# Editing an antibody Fv against a Caloramator Se/S carrier-like protein

The surface this antibody covers runs from one face of a helix, across a strand and the loop that follows it, to strands near the C-terminus. It belongs to a putative Se/S carrier protein-like domain-containing protein from Caloramator. All structures and binding outcomes here are computed, and none has been measured.

Target: MQYIVTFYTQNGAFKFQRFLRDKGIDVKLMPTPRVLSSSCGISAAFEYEEDITGFIIEEVDAIYKRNNNQYNLVYRD

Starting Fv: VH: EVQLQQSGPELVKPGASVKMSCKASGYTFTDNIMHWNKQSHGKSLEWIGYIIPGNGEAGYNHKFKGKATLTVDKSSSTAYMDVRTLTSEDSAVYYCGRNGDDDLDYWGQGTTLTVSS VL: DVLMTQTPLSLPVSLGDQASISCRSSQTLQNSDGNTYLEWYLQKPGQSPKLLIYKVSDRASGVPDRFSGSGSGTDFTLKISRVEAEDLGVYYCFQDLFGQLTFGGGTKLEIK

Predicted structure:
């Protein structure tokens, strides 16, 4: 499953990427797609097959599941 | 005022590489993503990729992966693009553009690259 | 990748004419929320592109109502009801649904 994460700040996105990297999960930072709202314009993309609730840090604004060109909200702070 | 000052025109031989620059001023360089675009003569803009100056992470249009490499130097507020293994197809004007709140709000003046034998 | 195909590439007009510009995407730009995320930009000579229309038909702030967008799925149209000199330039359709930016080929609106 592919997930897209939005943040309140750029530093939040950097922190999230490092946090998941320390767990062995590759995270790609990217410009927020226009279809999604974002406070800082940077989003994180990662793939994961299990429960993601342990990845929600304070800086996370929202998490979307991405299927092809569709985005479905999973979490909103 | 925000300015993006790009390096001067380049005339290079096929097979060479070129590194062009985009120096930012008038804002905090690490606050905004920087994009690069290519405009071949008489053709539309093609998006090359982006770079996040805060951590140096870049992403690329699939068509330019392996052809272009984006980097930044935070201490000089400068973004760079390397274009390798040049062919005549790489002859174009290359633009840097700042990612604003809703659009690419400030653009450099462009760097003309001519690849000629 | 999403391909964005515009027609015509050049559109010569007289001032006061109606103009119509077409854009076709290789994939649907409709999201699961029911909205369609297709934008139009105008690049006037010597200027950066500026947003005209978003979500197919919504005018950006300050855009005159002589500009209208329509379409659905993969087929979209921008119309200008009465062309003025300030409308001349290159029009691009645009999408950013996957984090990749894709411009259409551009349509140059120019005087006959």
């Amino acid at each position: 499953m592919q997930y897209i994460v939005t943040f309140y700040t750029q530093n939040g996105a950097f922190k999230f990427q490092r946090f998941l990297r320390d767990k062995g999960i590759d995270v790609k930072l990217m410009p927020t797609p226009r279809v999604l709202s974002s406070s800082c314009g940077i989003s994180a993309a990662f793939e994961y097959e299990e429960d993601i609730t342990g990845f929600i840090i304070e800086e996370v604004d929202a998490i979307y599941k991405r299927n092809n060109n569709q985005y479905n909200l999973v979490y909103r702070d | 005022e925000v300015q993006l000052q790009q390096s001067g025109p380049e005339l290079v031989k096929p097979g060479a590489s070129v590194k062009m620059s985009c120096k930012a001023s008038g804002y905090t360089f690490t606050d905004n993503i920087m994009h690069w675009n290519k405009q071949s003569h008489g053709k539309s803009l093609e998006w090359i990729g982006y770079i996040i100056p805060g951590n140096g992470e870049a992403g690329y249009n699939h068509k330019f992966k392996g052809k272009a490499t984006l980097t930044v130097d935070k201490s000089s507020s400068t973004a760079y693009m390397d274009v390798r293994t040049l062919t005549s197809e790489d002859s174009a004007v290359y633009y840097c553009g700042r990612n604003g709140d809703d659009d690419l709000d400030y653009w450099g003046q462009g760097t003309t690259l001519t690849v000629s034998s | 990748d999403v391909l964005m195909t515009q027609t015509p590439l050049s559109l010569p007009v007289s001032l006061g004419d109606q103009a119509s510009i077409s854009c076709r995407s290789s994939q649907t730009l409709q999201n699961s929320d029911g909205n369609t995320y297709l934008e139009w930009y105008l690049q006037k000579p010597g200027q950066s592109p500026k947003l005209l229309i978003y979500k197919v038909s919504d005018r950006a702030s300050g855009v005159p109502d002589r500009f209208s967008g329509s379409g659905s799925g993969t087929d979209f149209t921008l119309k200008i009801s009465r062309v003025e000199a300030e409308d001349l330039g290159v029009y691009y359709c645009f999408q950013d649904l996957f984090g990749q930016l894709t411009f259409g080929g551009g349509t140059k609106l120019e005087i006959k």

Numbering is sequential along each chain. Antibody residues are labelled VH or VL, and unlabelled residues belong to the target. Each round starts from the running best, initially the starting Fv.

## Round 1: VH Ile52Arg

VH Ile52Arg is predicted to be very harmful to binding. In CDR-H2, the isoleucine rests against the target's Phe14, Leu29 and Ile42. With arginine, no reliable complex emerges, probably because a long, charged side chain suits this hydrophobic patch poorly.

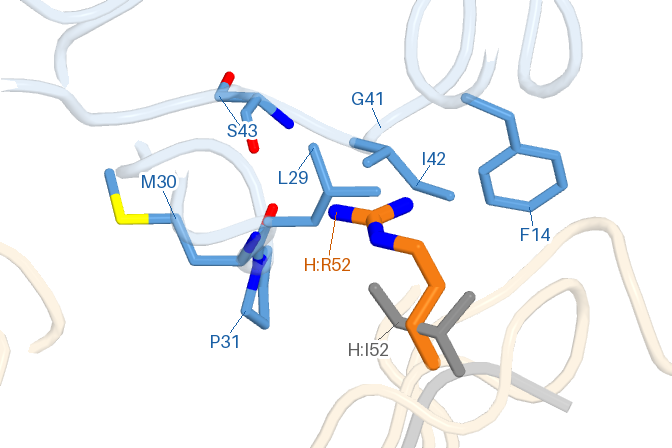
VH Ile52Arg is overlaid on the earlier pose near Phe14, Leu29 and Ile42, with the old side chain gray, the new one orange and target residues blue. Dashes in these pictures mark polar contacts in a single prediction; only those that persist from model to model count as bonds in the text.

## Round 2: VH Ile33Met and VL Tyr37Glu

This variant is predicted to be a far worse binder than the running best. VH Ile33 in CDR-H1 lies against Pro31 and Ile42, and VL Tyr37 in CDR-L1 against Val35. The variant's placement is uncertain. Flexible methionine might fit less snugly, or a charge beside Val35 might be costly, but the effects cannot be separated.

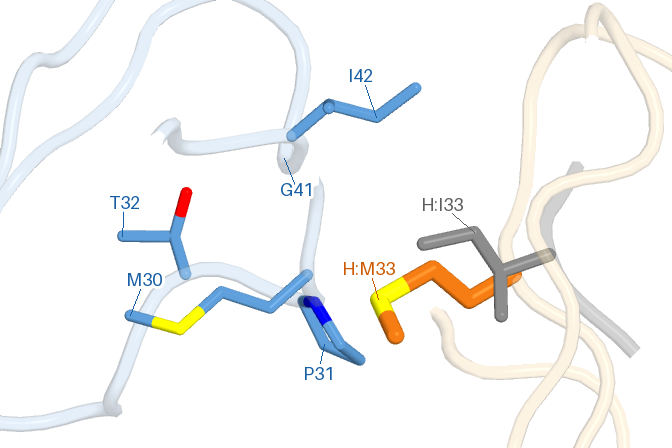
VH Ile33Met is overlaid on the earlier pose beside Pro31 and Ile42.

## Round 3: VL Phe98Ser

Predicted affinity following VL Phe98Ser turns out much lower. This CDR-L3 phenylalanine leans on Asn69 and hydrogen-bonds to Arg66 through its backbone. Serine could in principle keep that bond, yet the variant has no dependable pose, so the contacts leave the size of the loss unexplained.

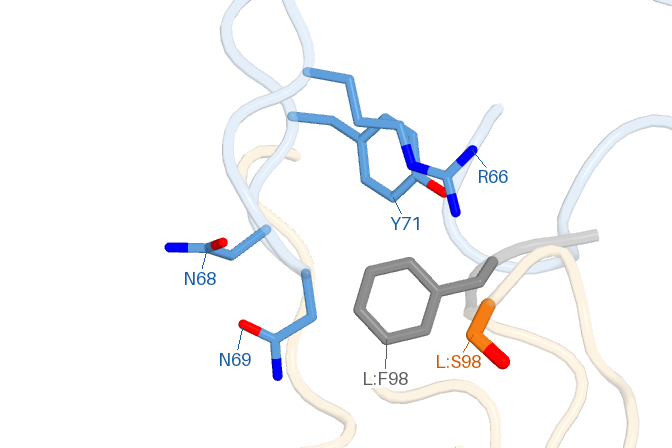
VL Phe98Ser is overlaid on the earlier pose near Arg66, Asn69 and Tyr71.

## Round 4: VH Asp31Ser and VH Asn99Glu

From what the model says, this pair likely enhances binding, and it becomes the running best. VH Ser31 keeps the aspartate's backbone hydrogen bond to Gln10. In CDR-H3, VH Asn99 has no consistent target contact, and glutamate only grazes Pro31. A negative charge near Arg34 might help, but these contacts neither explain the gain nor single out an edit.

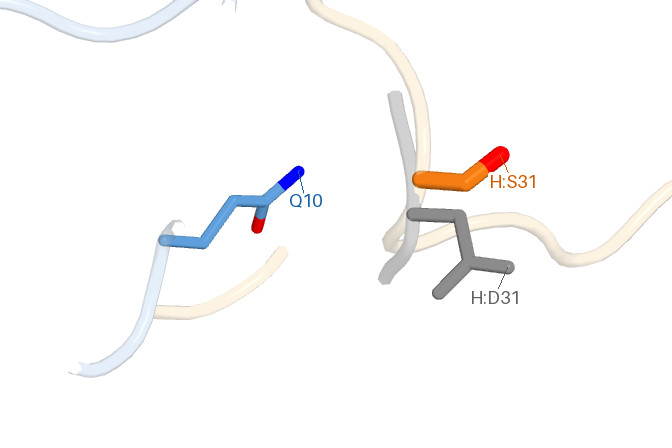
VH Asp31Ser is shown with the target's Gln10.

## Round 5: VH Thr30Ser and VL Asp96Ala

Carrying these edits, the binder is expected to interact far more weakly than the running best. VH Thr30 bonds to Gln10 through its backbone, while VL Asp96 in CDR-L3 lies against Arg34 and forms a salt bridge with it. The variant cannot be placed reliably. Losing the carboxylate is the more obvious suspect, although neither edit is tested alone.

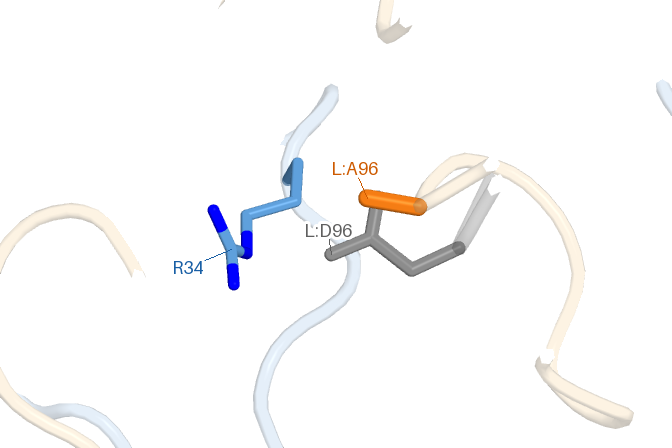
VL Asp96Ala is shown with the target's Arg34.

## Round 6: VH Ile33Val and VH Glu99His

This variant's computed affinity is far lower than that of the running best, and its binding geometry is unresolved. Valine shortens the side chain that meets Pro31 and Ile42, while histidine replaces an acid that brushes Pro31. Looser packing, the lost charge or both could be responsible.

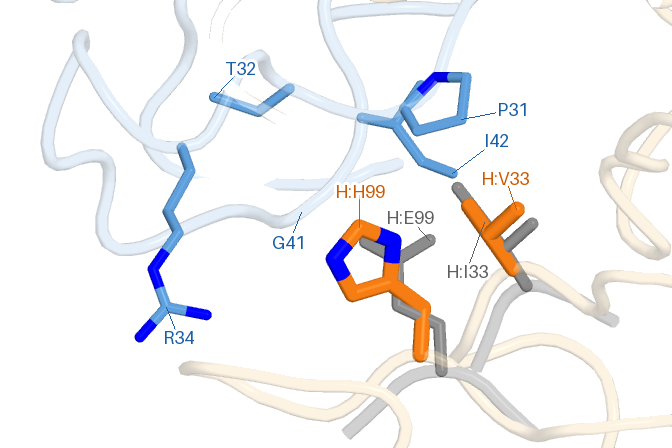
VH Ile33Val and VH Glu99His are shown near Pro31, Arg34 and Ile42.

## Round 7: VH Ile52Leu and VH Glu57Asp

These CDR-H2 edits are predicted to harm binding. VH Leu52 still meets Leu29 and Ile42 but loses the isoleucine's contact with Phe14. VH Asp57 keeps the glutamate's hydrogen bonds to Gln17 and the Leu29 backbone, still rests on Leu29 and adds contact with Lys28.

Elsewhere, VL Leu97 gains backbone bonds to Arg34 and Val35, while VH Thr30 loses Gln10, VH Ile33 loses Ile42 and VL Gln27 loses Asn69. Even conservative edits seem able to shift the whole interface, though either could be the cause.

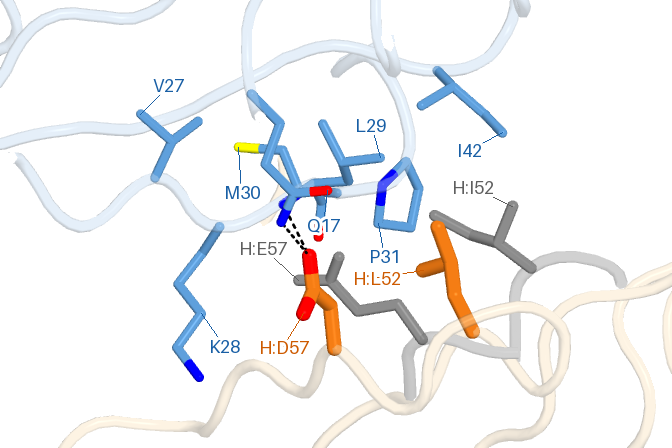
VH Ile52Leu and VH Glu57Asp are shown with Gln17, Lys28, Leu29 and Ile42.

## Round 8: VH Tyr50Val

The VH Tyr50Val variant is modelled as a far worse binder than the running best. This CDR-H2 tyrosine covers Met30 and Pro31 and hydrogen-bonds to the Leu29 backbone. Valine has neither the reach nor the hydroxyl, which may be why no convincing complex forms.

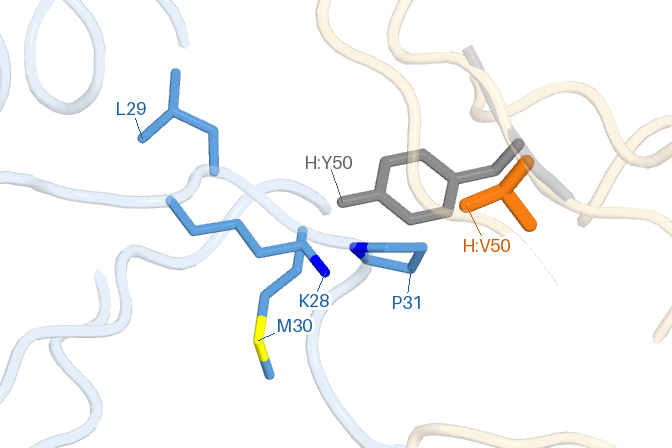
VH Tyr50Val is overlaid on the earlier pose beside Leu29, Met30 and Pro31.

## Round 9: VH Asp102Ser

Computed affinity following VH Asp102Ser falls sharply. This CDR-H3 aspartate hydrogen-bonds to Arg34 through its backbone, and with serine the pose becomes uncertain. A backbone bond alone does not explain that sensitivity. The side chain may shape the loop or supply negative charge near the arginine.

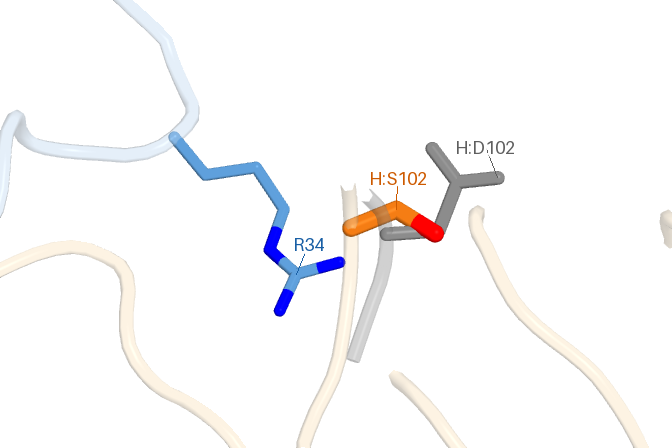
VH Asp102Ser is shown with the target's Arg34.

## Round 10: VH Asp103Ala and VL Phe98Tyr

According to the model, this pair likely diminishes binding greatly. VH Asp103 in CDR-H3 only skims Arg34, and VL Phe98 contacts Arg66 and Asn69. The edits remove an acid near the arginine and add a hydroxyl to the ring. Without a trustworthy pose, there is no telling which matters more.

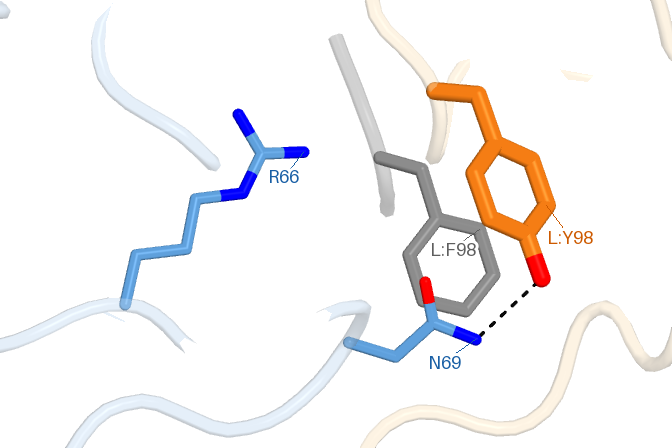
VL Phe98Tyr is shown with Arg66 and Asn69.

## Round 11: VH Tyr50Phe and VH Glu99Asp

With these edits, the predicted interaction is far weaker than that of the running best, and the complex is poorly defined. Phenylalanine keeps the ring but lacks the hydroxyl for bonding to the Leu29 backbone. That fits round 8, where the hydroxyl also goes, but shortening the VH acid beside Pro31 could contribute too.

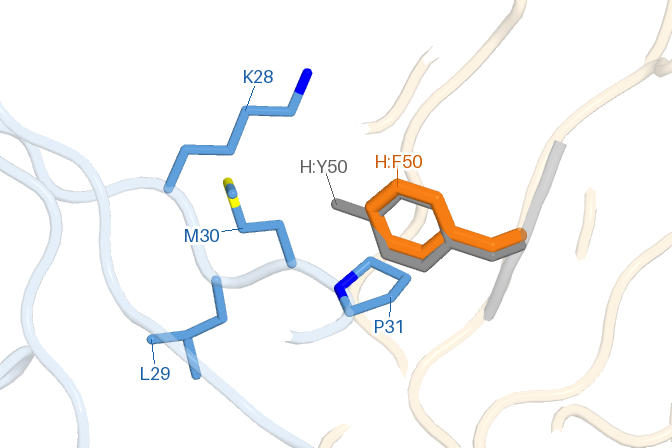
VH Tyr50Phe is overlaid on the earlier pose beside Leu29, Met30 and Pro31.

## Round 12: VL Leu97Ile

The VL Leu97Ile variant's predicted affinity is higher, making it the running best. In CDR-L3, leucine rests on Val35, whereas isoleucine makes a backbone hydrogen bond to Tyr71. Branching closer to the backbone may steady the loop. The starting Fv has this bond with leucine too, however, so it is at best a partial explanation.

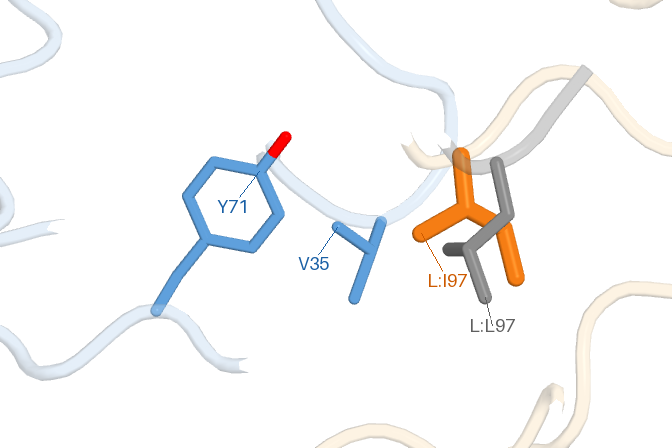
VL Leu97Ile is shown with Val35 and Tyr71.

## Round 13: VL Tyr37Ile and VL Phe98Asp

This pair is predicted to benefit binding, and both edits are carried forward. VL Ile37 lies against Arg34 and Val35, as the tyrosine does. VL Asp98 trades the phenylalanine's contacts for glancing ones with Arg66, Asn69 and Tyr71. Elsewhere, VH Tyr50 gains packing with Leu29, VL Asn31 with Tyr71 and VL Ile97 with Asn69.

Neither edit can be credited alone, but neither ring is indispensable. Aspartate may offer an attraction to Arg66 that the serine of round 3 cannot.

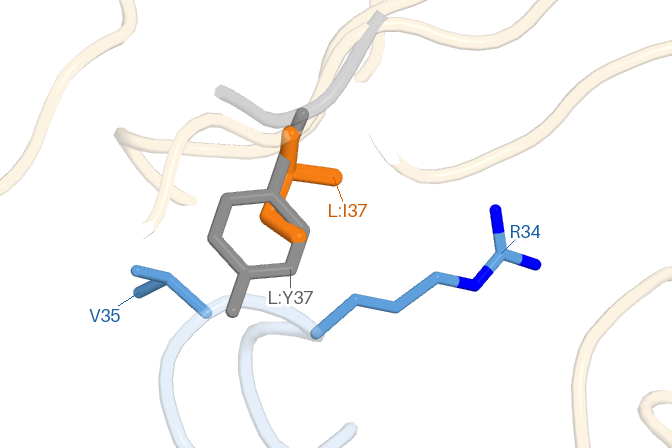
VL Tyr37Ile is shown with Arg34 and Val35.

## Round 14: VL Asn35Lys

The VL Asn35Lys variant is predicted to be a better binder and becomes the running best. This CDR-L1 asparagine hardly reaches the target's Val35. Lysine lies along it and hydrogen-bonds to its backbone, suggesting that a long aliphatic stem with a donor at its tip suits this spot.

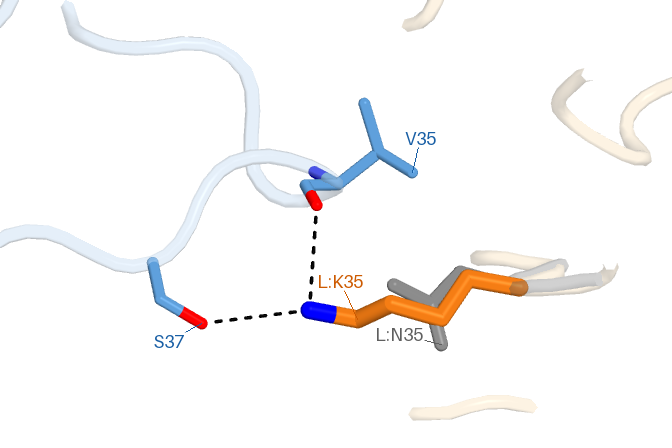
VL Asn35Lys is shown with the target's Val35 and Ser37.

## Round 15: VH Glu99Arg

Modelled affinity following VH Glu99Arg turns out lower. The glutamate sits at the fringe of Pro31, Arg34 and Gly41, whereas arginine presses against Arg34, bringing like charges together. VH Gly100 gains a backbone bond to Arg34, but VH Asp102 loses its own, the salt bridge from VL Glu39 to Arg34 breaks, and VH Tyr50 loses packing with Leu29. Repulsion plausibly disturbs the network around Arg34.

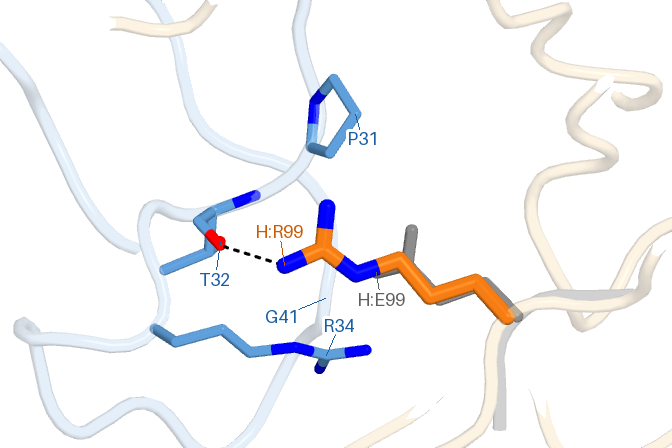
VH Glu99Arg is shown with Pro31, Arg34 and Gly41.

## Round 16: VL Ile37Gln

By the model's estimate, VL Ile37Gln likely has little effect on binding, so isoleucine stays. Glutamine keeps the contacts with Arg34 and Val35, although VL Lys35 loses its packing against Val35. The position appears to accept quite different neutral side chains.

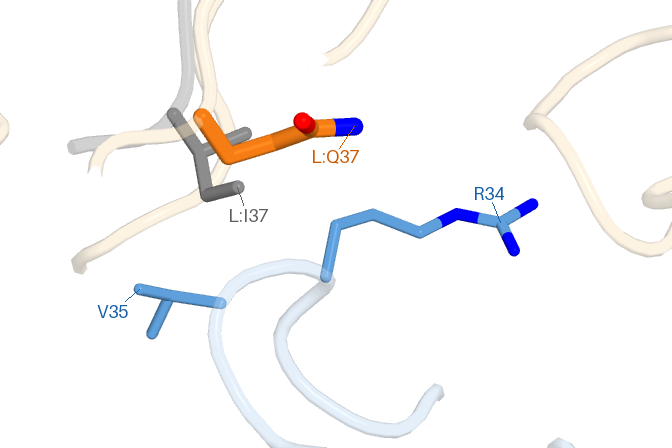
VL Ile37Gln is shown with Arg34 and Val35.

## Round 17: VH Gly59Glu and VL Lys35Ile

Carrying this pair, the binder is predicted to interact far more weakly than the running best, with no settled pose. VH Gly59 in CDR-H2 just brushes Lys28, and glutamate may crowd it despite the complementary charge. Isoleucine cannot reproduce the hydrogen bond from VL Lys35 to the Val35 backbone. Either could account for the drop.

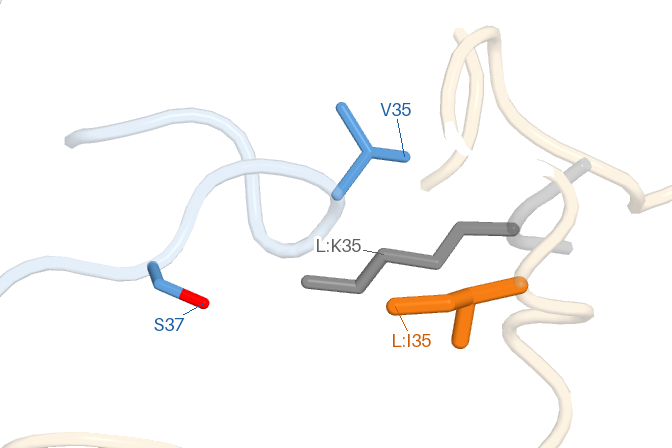
VL Lys35Ile is shown with the target's Val35 and Ser37.

## The resulting design

The best design overall comes from round 14 and carries VH Asp31Ser and Asn99Glu with VL Asn35Lys, Tyr37Ile, Leu97Ile and Phe98Asp. It is predicted to bind far better than the starting Fv, with a confidently modelled interface.

Final Fv: VH: EVQLQQSGPELVKPGASVKMSCKASGYTFTSNIMHWNKQSHGKSLEWIGYIIPGNGEAGYNHKFKGKATLTVDKSSSTAYMDVRTLTSEDSAVYYCGREGDDDLDYWGQGTTLTVSS VL: DVLMTQTPLSLPVSLGDQASISCRSSQTLQNSDGKTILEWYLQKPGQSPKLLIYKVSDRASGVPDRFSGSGSGTDFTLKISRVEAEDLGVYYCFQDIDGQLTFGGGTKLEIK

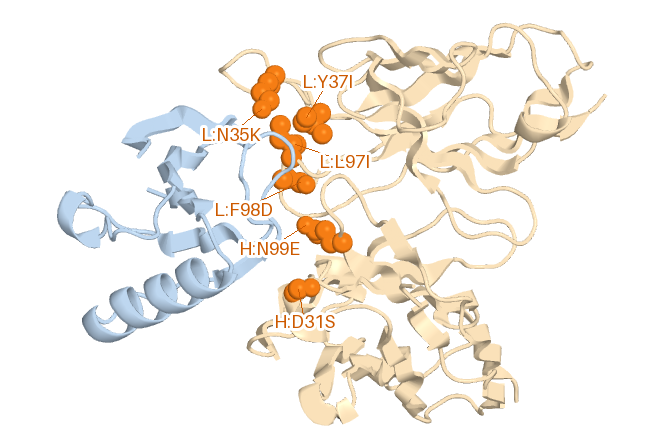
The final complex is shown with the target pale blue, the binder pale orange and side chains that differ from the start as orange spheres.

## What this target wants

Over Phe14, Leu29, Pro31 and Ile42, the predictions favor closely fitting hydrophobic side chains, namely VH Ile52 and VH Ile33, though the latter is only changed in pairs. VH Tyr50 adds a ring and a hydroxyl for the Leu29 backbone, and VH Glu57 reaches Gln17 and Lys28.

Around Arg34, they favor acids: VH Asp102 most directly, with VH Glu99, VL Glu39 and VL Asp96 supported less cleanly. Beside Val35, they favor the long donor VL Lys35 and accept isoleucine or glutamine at VL 37. Near the C-terminus, they favor VL Ile97 and accommodate VL Asp98, whose backbones bond to Tyr71 and Arg66 respectively in the final model, while VL Asn31 and VL Ser32 hold the Tyr71 backbone.

The predictions argue against arginine in the hydrophobic patch or beside Arg34, a small side chain at VH 50, and serine at VH 102 or VL 98.